# A nanobody against a DUF6848 domain

The target is a DUF6848 domain-containing protein, of which this sequence may represent a single domain.

Target sequence: MSDTQPTRKYAPFDLTFTDKWEDKEVELSLRFAKPTKMEIKRLQDVAGKNPTQAARNLLLATIHPDDKERLTEALEEYPGIATTFSTALIRAVGIAADLGN

Starting nanobody: EVQLVESGGGLVQAGGSLRLSCAASGSISSFKYVGWYRQAPGKQRVVVASITRRGSIYYSNSVKGRFTISRDNAKNTVYLQMNSLKPEDTAVYYCWLLDEGGEDYWGQGTQVTVSS

Predicted complex (target, then binder):
């Protein structure tokens, strides 16, 4: 199996919301590494054309290897969390620019 | 510091059942998840099931309907009931805890082997 990302320092990002259709609380704690300059550049290059895919790409590039399956399954069920987590990640590194507007 | 000890693994024929236990000891002030991962030979470790402090349960799609995760009343032991076992469930199963700070703790693992 190919190597995952090099050993990076990860921090947890939490999201809780109610899925009204299934009548359940969704609780996610996913660990992401601090985005690199290149990862931010790649986000910015794609965000104008396809902001949702740019958000997904950033999350997949920074996710802790052990959390990747939970992320991918959550994104399939709740696509909107891509923007939620990517915005939180960008704000945590001090970027205030609005990537979608 | 948290210590996790698994038990209950073994050899079982397809269609059979096993119950794994994980006893947690040490200073557990708070956690985000407790649960189970598994690693088949030559593959990456993947999540099987988890339960949050507030009781939300996750199952990977590969085990939904066959496996059940639970905690006891003392909240220091987590269980994985594995029913309708298949050869592809053969793996080392690891107990896992993620604390509030994002640090994880792992047991030593227990082997589960499902023969056809």
């Amino acid at each position: 199996m190919s190597d995952t990302q090099p050993t990076r320092k990860y921090a947890p990002f939490d999201l809780t919301f109610t899925d009204k259709w299934e009548d359940k609380e969704v609780e996610l704690s996913l660990r992401f590494a601090k985005p690199t300059k290149m990862e931010i550049k790649r986000l910015q290059d794609v965000a104008g054309k396809n902001p949702t895919q740019a958000a997904r790409n950033l999350l997949l590039a920074t996710i802790h290897p052990d959390d990747k399956e939970r992320l991918t399954e959550a994104l399939e069920e709740y696509p909107g969390i891509a923007t939620t987590f990517s915005t939180a990640l960008i704000r945590a590194v001090g970027i205030a620019a609005d990537l979608g507007n | 510091e948290v210590q996790l000890v698994e038990s209950g693994g073994g050899l079982v024929q397809a269609g059979g059942s096993l119950r794994l236990s994980c006893a947690a000891s040490g200073s557990i002030s708070s956690f985000k998840y407790v649960g189970w991962y598994r690693q088949a030979p030559g593959k990456q470790r993947v999540v099987v099931a988890s339960i949050t402090r507030r009781g939300s349960i996750y199952y990977s799609n590969s085990v939904k309907g066959r496996f059940t995760i639970s905690r006891d009343n003392a909240k220091n032991t987590v269980y994985l009931q594995m029913n309708s076992l298949k050869p592809e469930d053969t793996a080392v199963y690891y107990c896992w805890l993620l604390d509030e700070g994002g640090e994880d703790y792992w047991g030593q693992g227990t082997q589960v082997t499902v023969s056809s």

The site is largely acidic. The target's strands contribute Pro12, Asp14, Lys24, Glu25, Glu27, Ser29 and Arg31, and its helices contribute Pro65, Asp66, Asp67, Glu69, Arg70 and Glu73.

All structures and binding effects here are computed, not measured in a laboratory. Each mutant is made from, and compared with, the best design so far, called the incumbent. Nanobody numbering is sequential rather than by an antibody scheme.

## CDR1 and the target's strands

The first mutant combines K32Y and L98A. The binder's Lys32 forms a salt bridge with target Asp14 and a hydrogen bond to Ser29, while Leu98, in CDR3, rests against target Arg31. Predicted binding is greatly reduced, and no reliable complex emerges. Losing the lysine's charge, the leucine's bulk or both could be responsible.

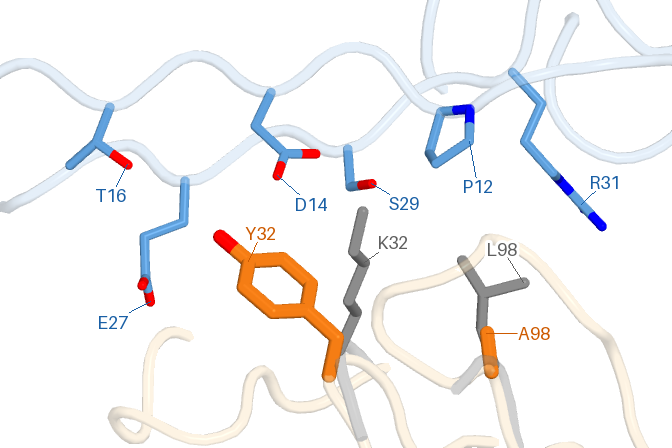
K32Y and L98A overlaid on the incumbent's pose near Asp14, Ser29 and Arg31, with old side chains gray, new ones orange and target residues blue. These views use one predicted model apiece and draw its polar contacts as dashes; the text goes by what most predictions agree on, which may be fewer bonds.

Next, K32Y is paired with Y33I. The binder's Tyr33 lies against target Ser29 and Arg70, hydrogen-bonding to the backbone of the former and to the latter. The calculation strongly disfavors this mutant and cannot place it with confidence. Isoleucine lacks tyrosine's hydroxyl, but the missing Lys32 salt bridge may be explanation enough.

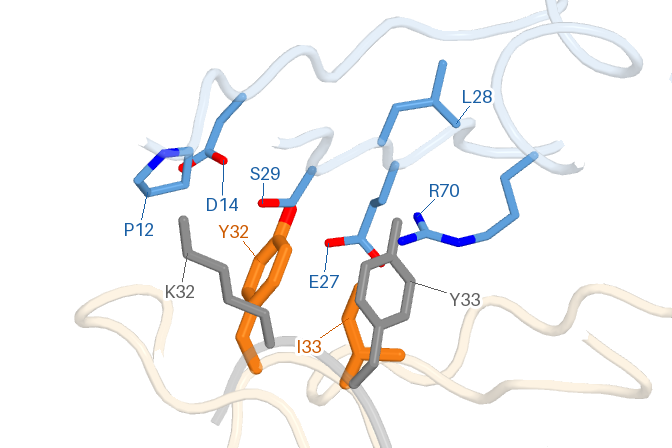
Y33I and K32Y on the incumbent's pose, with target Asp14, Ser29 and Arg70.

## CDR2 and neighboring loops

S56E, Y59F and G102T come together. In CDR2, Ser56 touches and hydrogen-bonds to target Glu27, and Tyr59 only brushes Glu73; in CDR3, Gly102 grazes target Pro12 and Arg31. The mutant is predicted to bind far more weakly, with no dependable pose. Repulsion between the new glutamate and Glu27 is a plausible, though not isolated, cause.

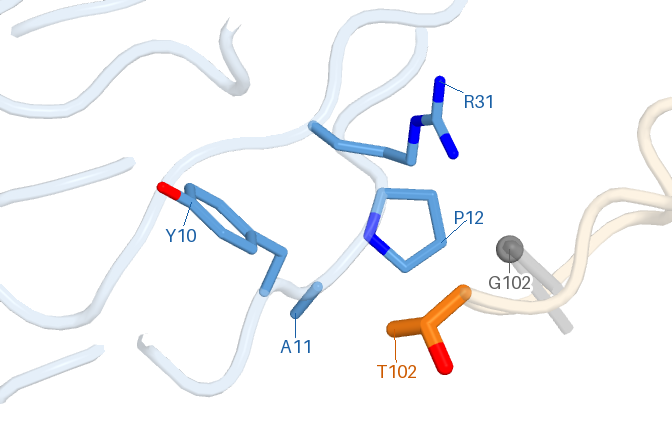
G102T on the incumbent's pose, near target Pro12 and Arg31.

Another mutant carries Y33L, R54H and Y58N. Besides replacing Tyr33, it changes Arg54, which forms salt bridges with target Glu25 and Glu27, and Tyr58, which leans on target Arg70 and hydrogen-bonds to Glu73. It is much less likely to bind, by the model, and its position is uncertain. A mostly neutral histidine probably substitutes poorly for arginine beside these glutamates, although the other substitutions may contribute.

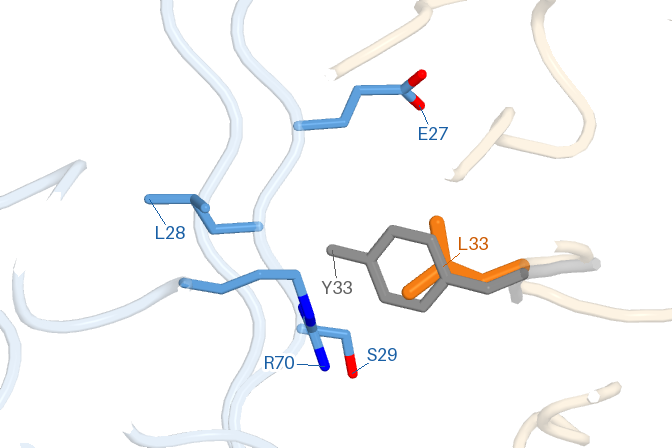
Y33L on the incumbent's pose, beside target Ser29 and Arg70.

T52A, Y58Q and G102R replace the binder's Thr52, which contacts and hydrogen-bonds to target Glu27, along with Tyr58 and Gly102. This combination badly underperforms in silico and yields no trustworthy complex. Alanine has no hydroxyl for Glu27, glutamine has no ring for Arg70, and the new arginine may repel target Arg31. Any of these could matter.

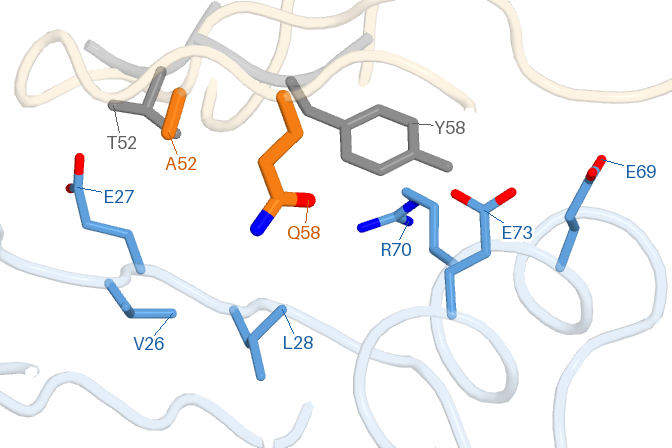
Y58Q and T52A, with target Glu27, Arg70 and Glu73.

## CDR3 between strand and helix

L98R and G101D alter the leucine lying against target Arg31 and a glycine that skims target Pro12. Predicted binding is improved, and both substitutions enter the incumbent.

The binder's Arg98 keeps the contact with Arg31, despite their like charges, and adds a salt bridge to target Asp67 and a hydrogen bond to the Ser29 backbone. Asp101 still only skims Pro12. Elsewhere, the backbone of binder Gly102 gains a hydrogen bond to Arg31, while Tyr33 lets go of Arg70. The arginine's reach across strand and helix is the likelier source of the gain, but it is not tested alone.

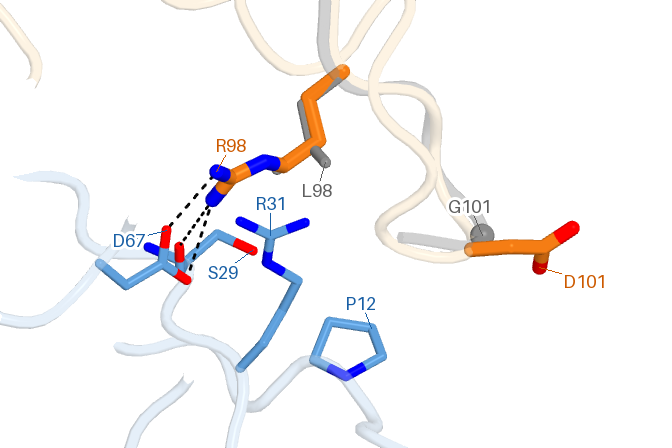
L98R and G101D, with target Pro12, Ser29, Arg31 and Asp67.

## Position 58 and the helical face

Y58H, on its own, replaces the binder tyrosine that meets target Arg70 and Glu73. The mutant is predicted to bind more tightly and becomes the incumbent. His58 stays against Arg70 but loses the hydrogen bond to Glu73. A smaller ring may fit better here, though the contacts themselves do not explain the gain.

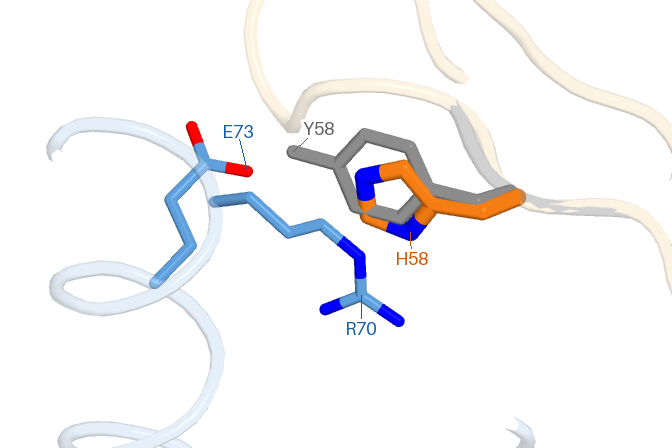
Y58H beside target Arg70 and Glu73.

The following mutant combines Y33L, H58Y and D101R. The binder's Tyr33 now contacts target Ser29, His58 contacts Arg70, and Asp101 sits at the fringe by Pro12. Predicted binding falls sharply, and the model finds no convincing arrangement. Restoring Tyr58 undoes a favorable substitution, and reversing the charge at 101 may add to the cost.

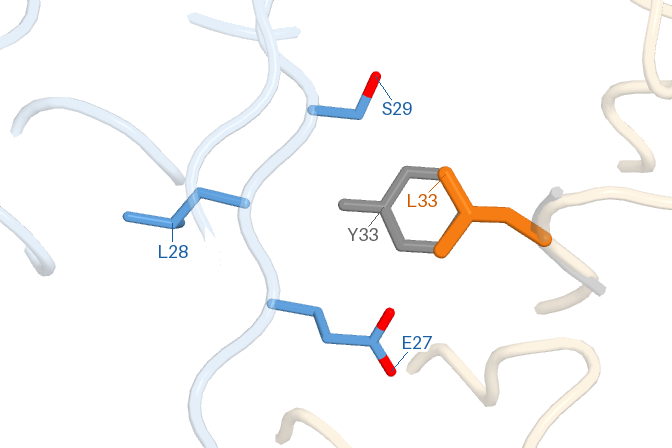
Y33L on the incumbent's pose, along target Glu27, Leu28 and Ser29.

## Around the target's Glu27

Y33L now joins T52S and E100D. The binder's Tyr33 hydrogen-bonds to the target's Ser29 backbone, Thr52 touches and hydrogen-bonds to Glu27, and Glu100, in CDR3, hardly reaches Pro12. This mutant outperforms the incumbent in silico, so all three substitutions are carried forward.

Leu33 only grazes Ser29, and Asp100 remains peripheral. Ser52 keeps the hydrogen bond, but it, Arg54 and Ser56 no longer press against Glu27. These losses offer no clear reason for the gain. They do show that Tyr33 is dispensable in this setting, so Y33L need not have caused the earlier setbacks.

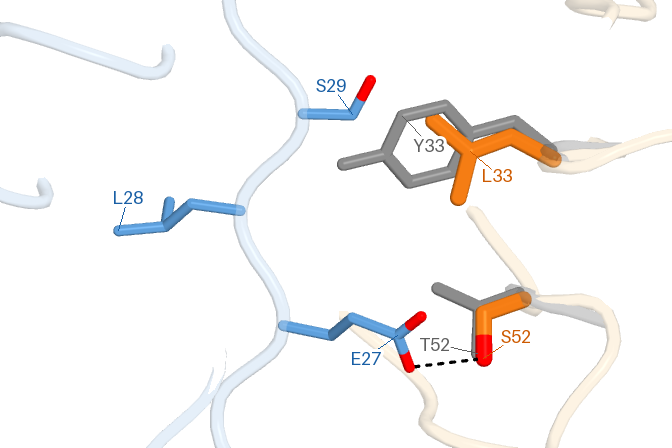
Y33L and T52S, with target Glu27, Leu28 and Ser29.

S52T alone returns a methyl group to the binder serine that hydrogen-bonds to target Glu27. The calculation disfavors it by a wide margin. Thr52 keeps that bond and regains close contact with Glu27, but in the binder's framework Gln44 loses its hold on target Pro65 and Asp66, and Arg45 no longer nestles against Asp66. Binder Arg98 also approaches the like-charged target Arg70. The branched side chain may shift the whole nanobody, trading a local contact for distant ones.

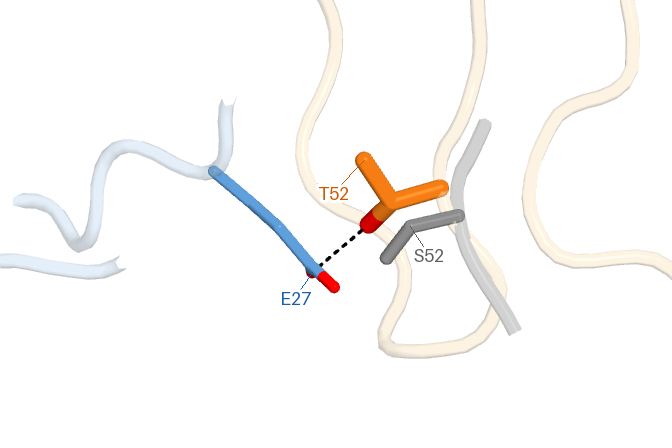
S52T beside target Glu27.

## CDR3 and the target's Arg31

R98E reverses the charge of the binder residue that touches target Ser29, Arg31 and Asp67. The mutant is predicted to bind much more weakly, and no pose is well supported. Glutamate might seem a good partner for Arg31, but it would face Asp67 with a like charge and cannot donate the hydrogen bond to the Ser29 backbone. Those interactions appear to matter more.

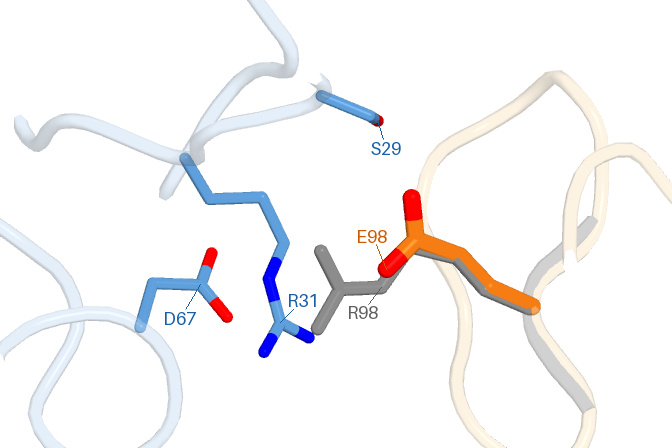
R98E on the incumbent's pose, with target Ser29, Arg31 and Asp67.

D101Q, G102H and D104E all fall in CDR3. Asp101 is marginal, the Gly102 backbone hydrogen-bonds to target Arg31, and Asp104 forms a salt bridge with Arg31 while lying near the like-charged target Asp66. By the model, binding becomes far less likely, with no settled complex. A side chain at 102 may distort the loop, or the longer acid may be misplaced between Arg31 and Asp66.

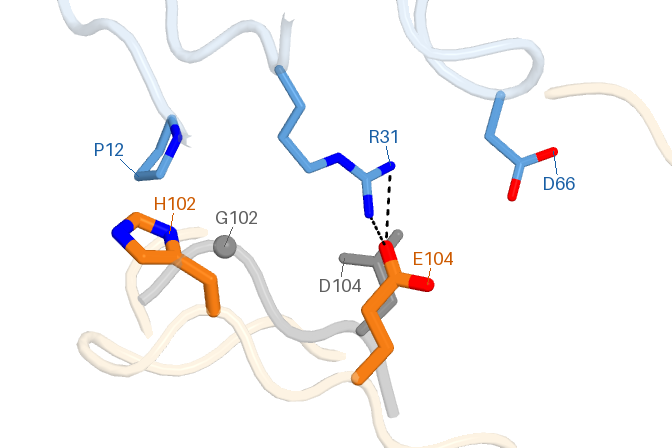
D104E and G102H, with target Pro12, Arg31 and Asp66.

D104E appears again with V34I and H58Y. The binder's Val34, in CDR1, has no steady target contact, while His58 meets target Arg70 and Asp104 pairs with Arg31. Predicted binding is heavily reduced, and the placement is unreliable. Since Tyr58 is already disfavored relative to histidine, the loss cannot be pinned on Glu104 or Ile34.

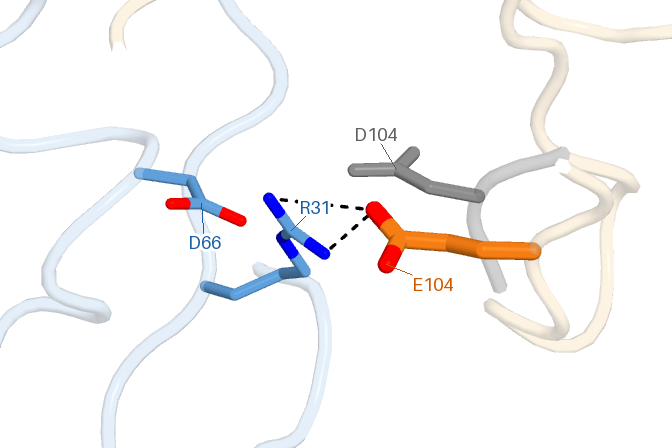
D104E between target Arg31 and Asp66.

## Positions 32 and 52 along the strands

K32R and S52Y change the binder lysine that engages target Asp14 and Ser29 and the serine bonded to Glu27. The pair is strongly disfavored by the calculation, which cannot dock it reliably. Arginine preserves the charge but changes its shape, and tyrosine puts its hydroxyl much farther out than serine does. Either could upset the fit.

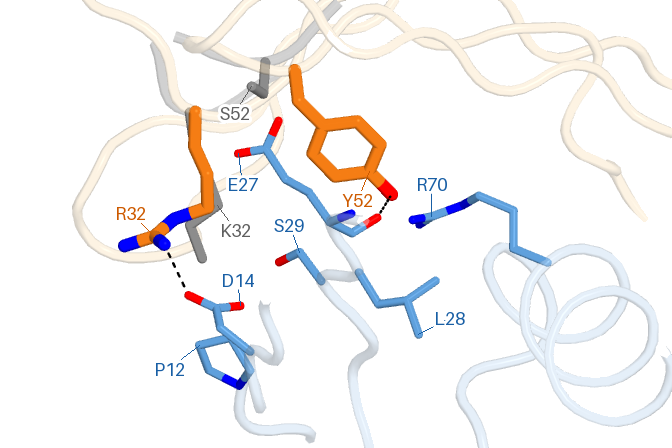
K32R and S52Y, with target Asp14, Glu27 and Ser29.

S52H places a smaller ring at the same binder serine beside target Glu27. Predicted binding is essentially unchanged, and the incumbent keeps Ser52. His52 both touches and hydrogen-bonds to Glu27, while binder Arg54 trades its salt bridge with target Glu25 for one with Glu27. Size alone therefore seems not to explain threonine's penalty; shape probably matters.

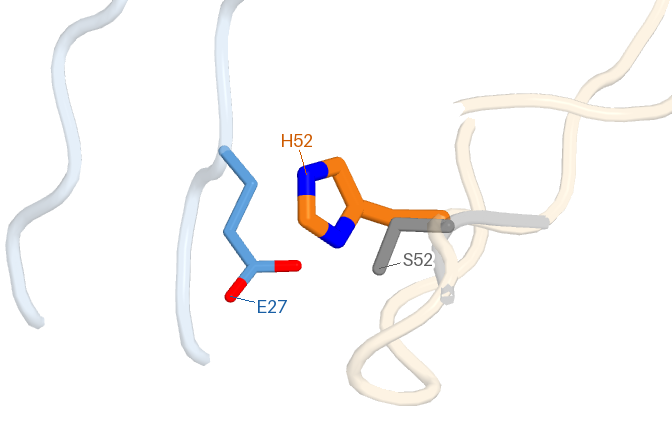
S52H beside target Glu27.

K32G removes the binder side chain that reaches target Asp14 and Ser29. The mutant underperforms severely in silico, leaving no credible pose. This single substitution supports a major role for Lys32, probably through its salt bridge and hydrogen bond, although glycine may also loosen CDR1.

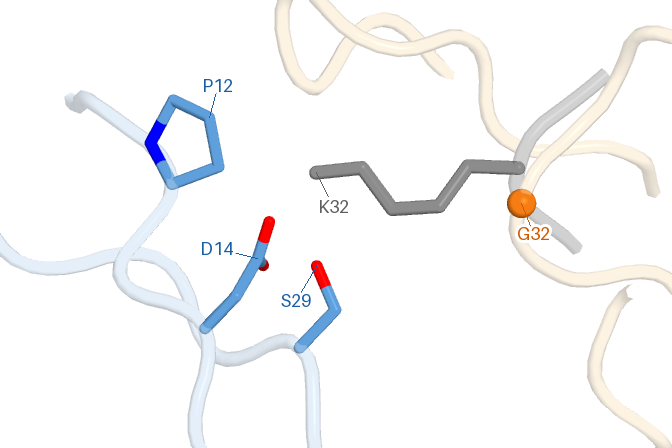
K32G on the incumbent's pose, near target Pro12, Asp14 and Ser29.

## The whole interface

The best design carries Y33L, T52S, Y58H, L98R, E100D and G101D. It is predicted to bind far more tightly than the starting nanobody, and its interface is modelled with confidence.

Final nanobody: EVQLVESGGGLVQAGGSLRLSCAASGSISSFKLVGWYRQAPGKQRVVVASISRRGSIHYSNSVKGRFTISRDNAKNTVYLQMNSLKPEDTAVYYCWLRDDDGEDYWGQGTQVTVSS

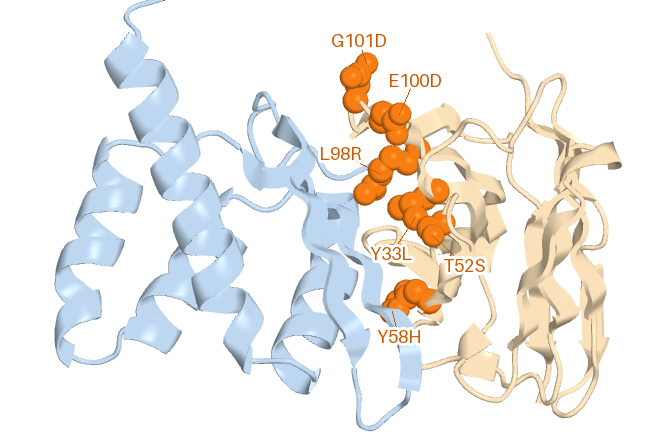
The final complex, with the target pale blue, the binder pale orange and side chains that differ from the start as orange spheres.

The predictions favor positive side chains aimed at the target's acids: binder Lys32 at Asp14, Arg98 at Asp67 and, on less direct evidence, Arg54 at Glu25. Target Glu27 suits hydrogen-bond donors, with serine or histidine at binder position 52 and serine at 56. Against target Arg70, histidine at 58 is preferred to tyrosine.

Target Arg31 is met by the binder's Asp104 and the backbone of Gly102. The framework also contributes, with binder Tyr37, Gln44 and Arg45 gathered around target Asp66. Binder positions 33, 100 and 101 make little contact in the final design.

The calculations argue against removing Lys32, placing an acid at 98, or returning to threonine at 52 or tyrosine at 58. Substitutions at 54, 56, 102 and 104 deserve caution, although they are disfavored only in combination. Above all, a gain in local contacts is no guarantee of better predicted binding, so each substitution should be judged across the whole interface.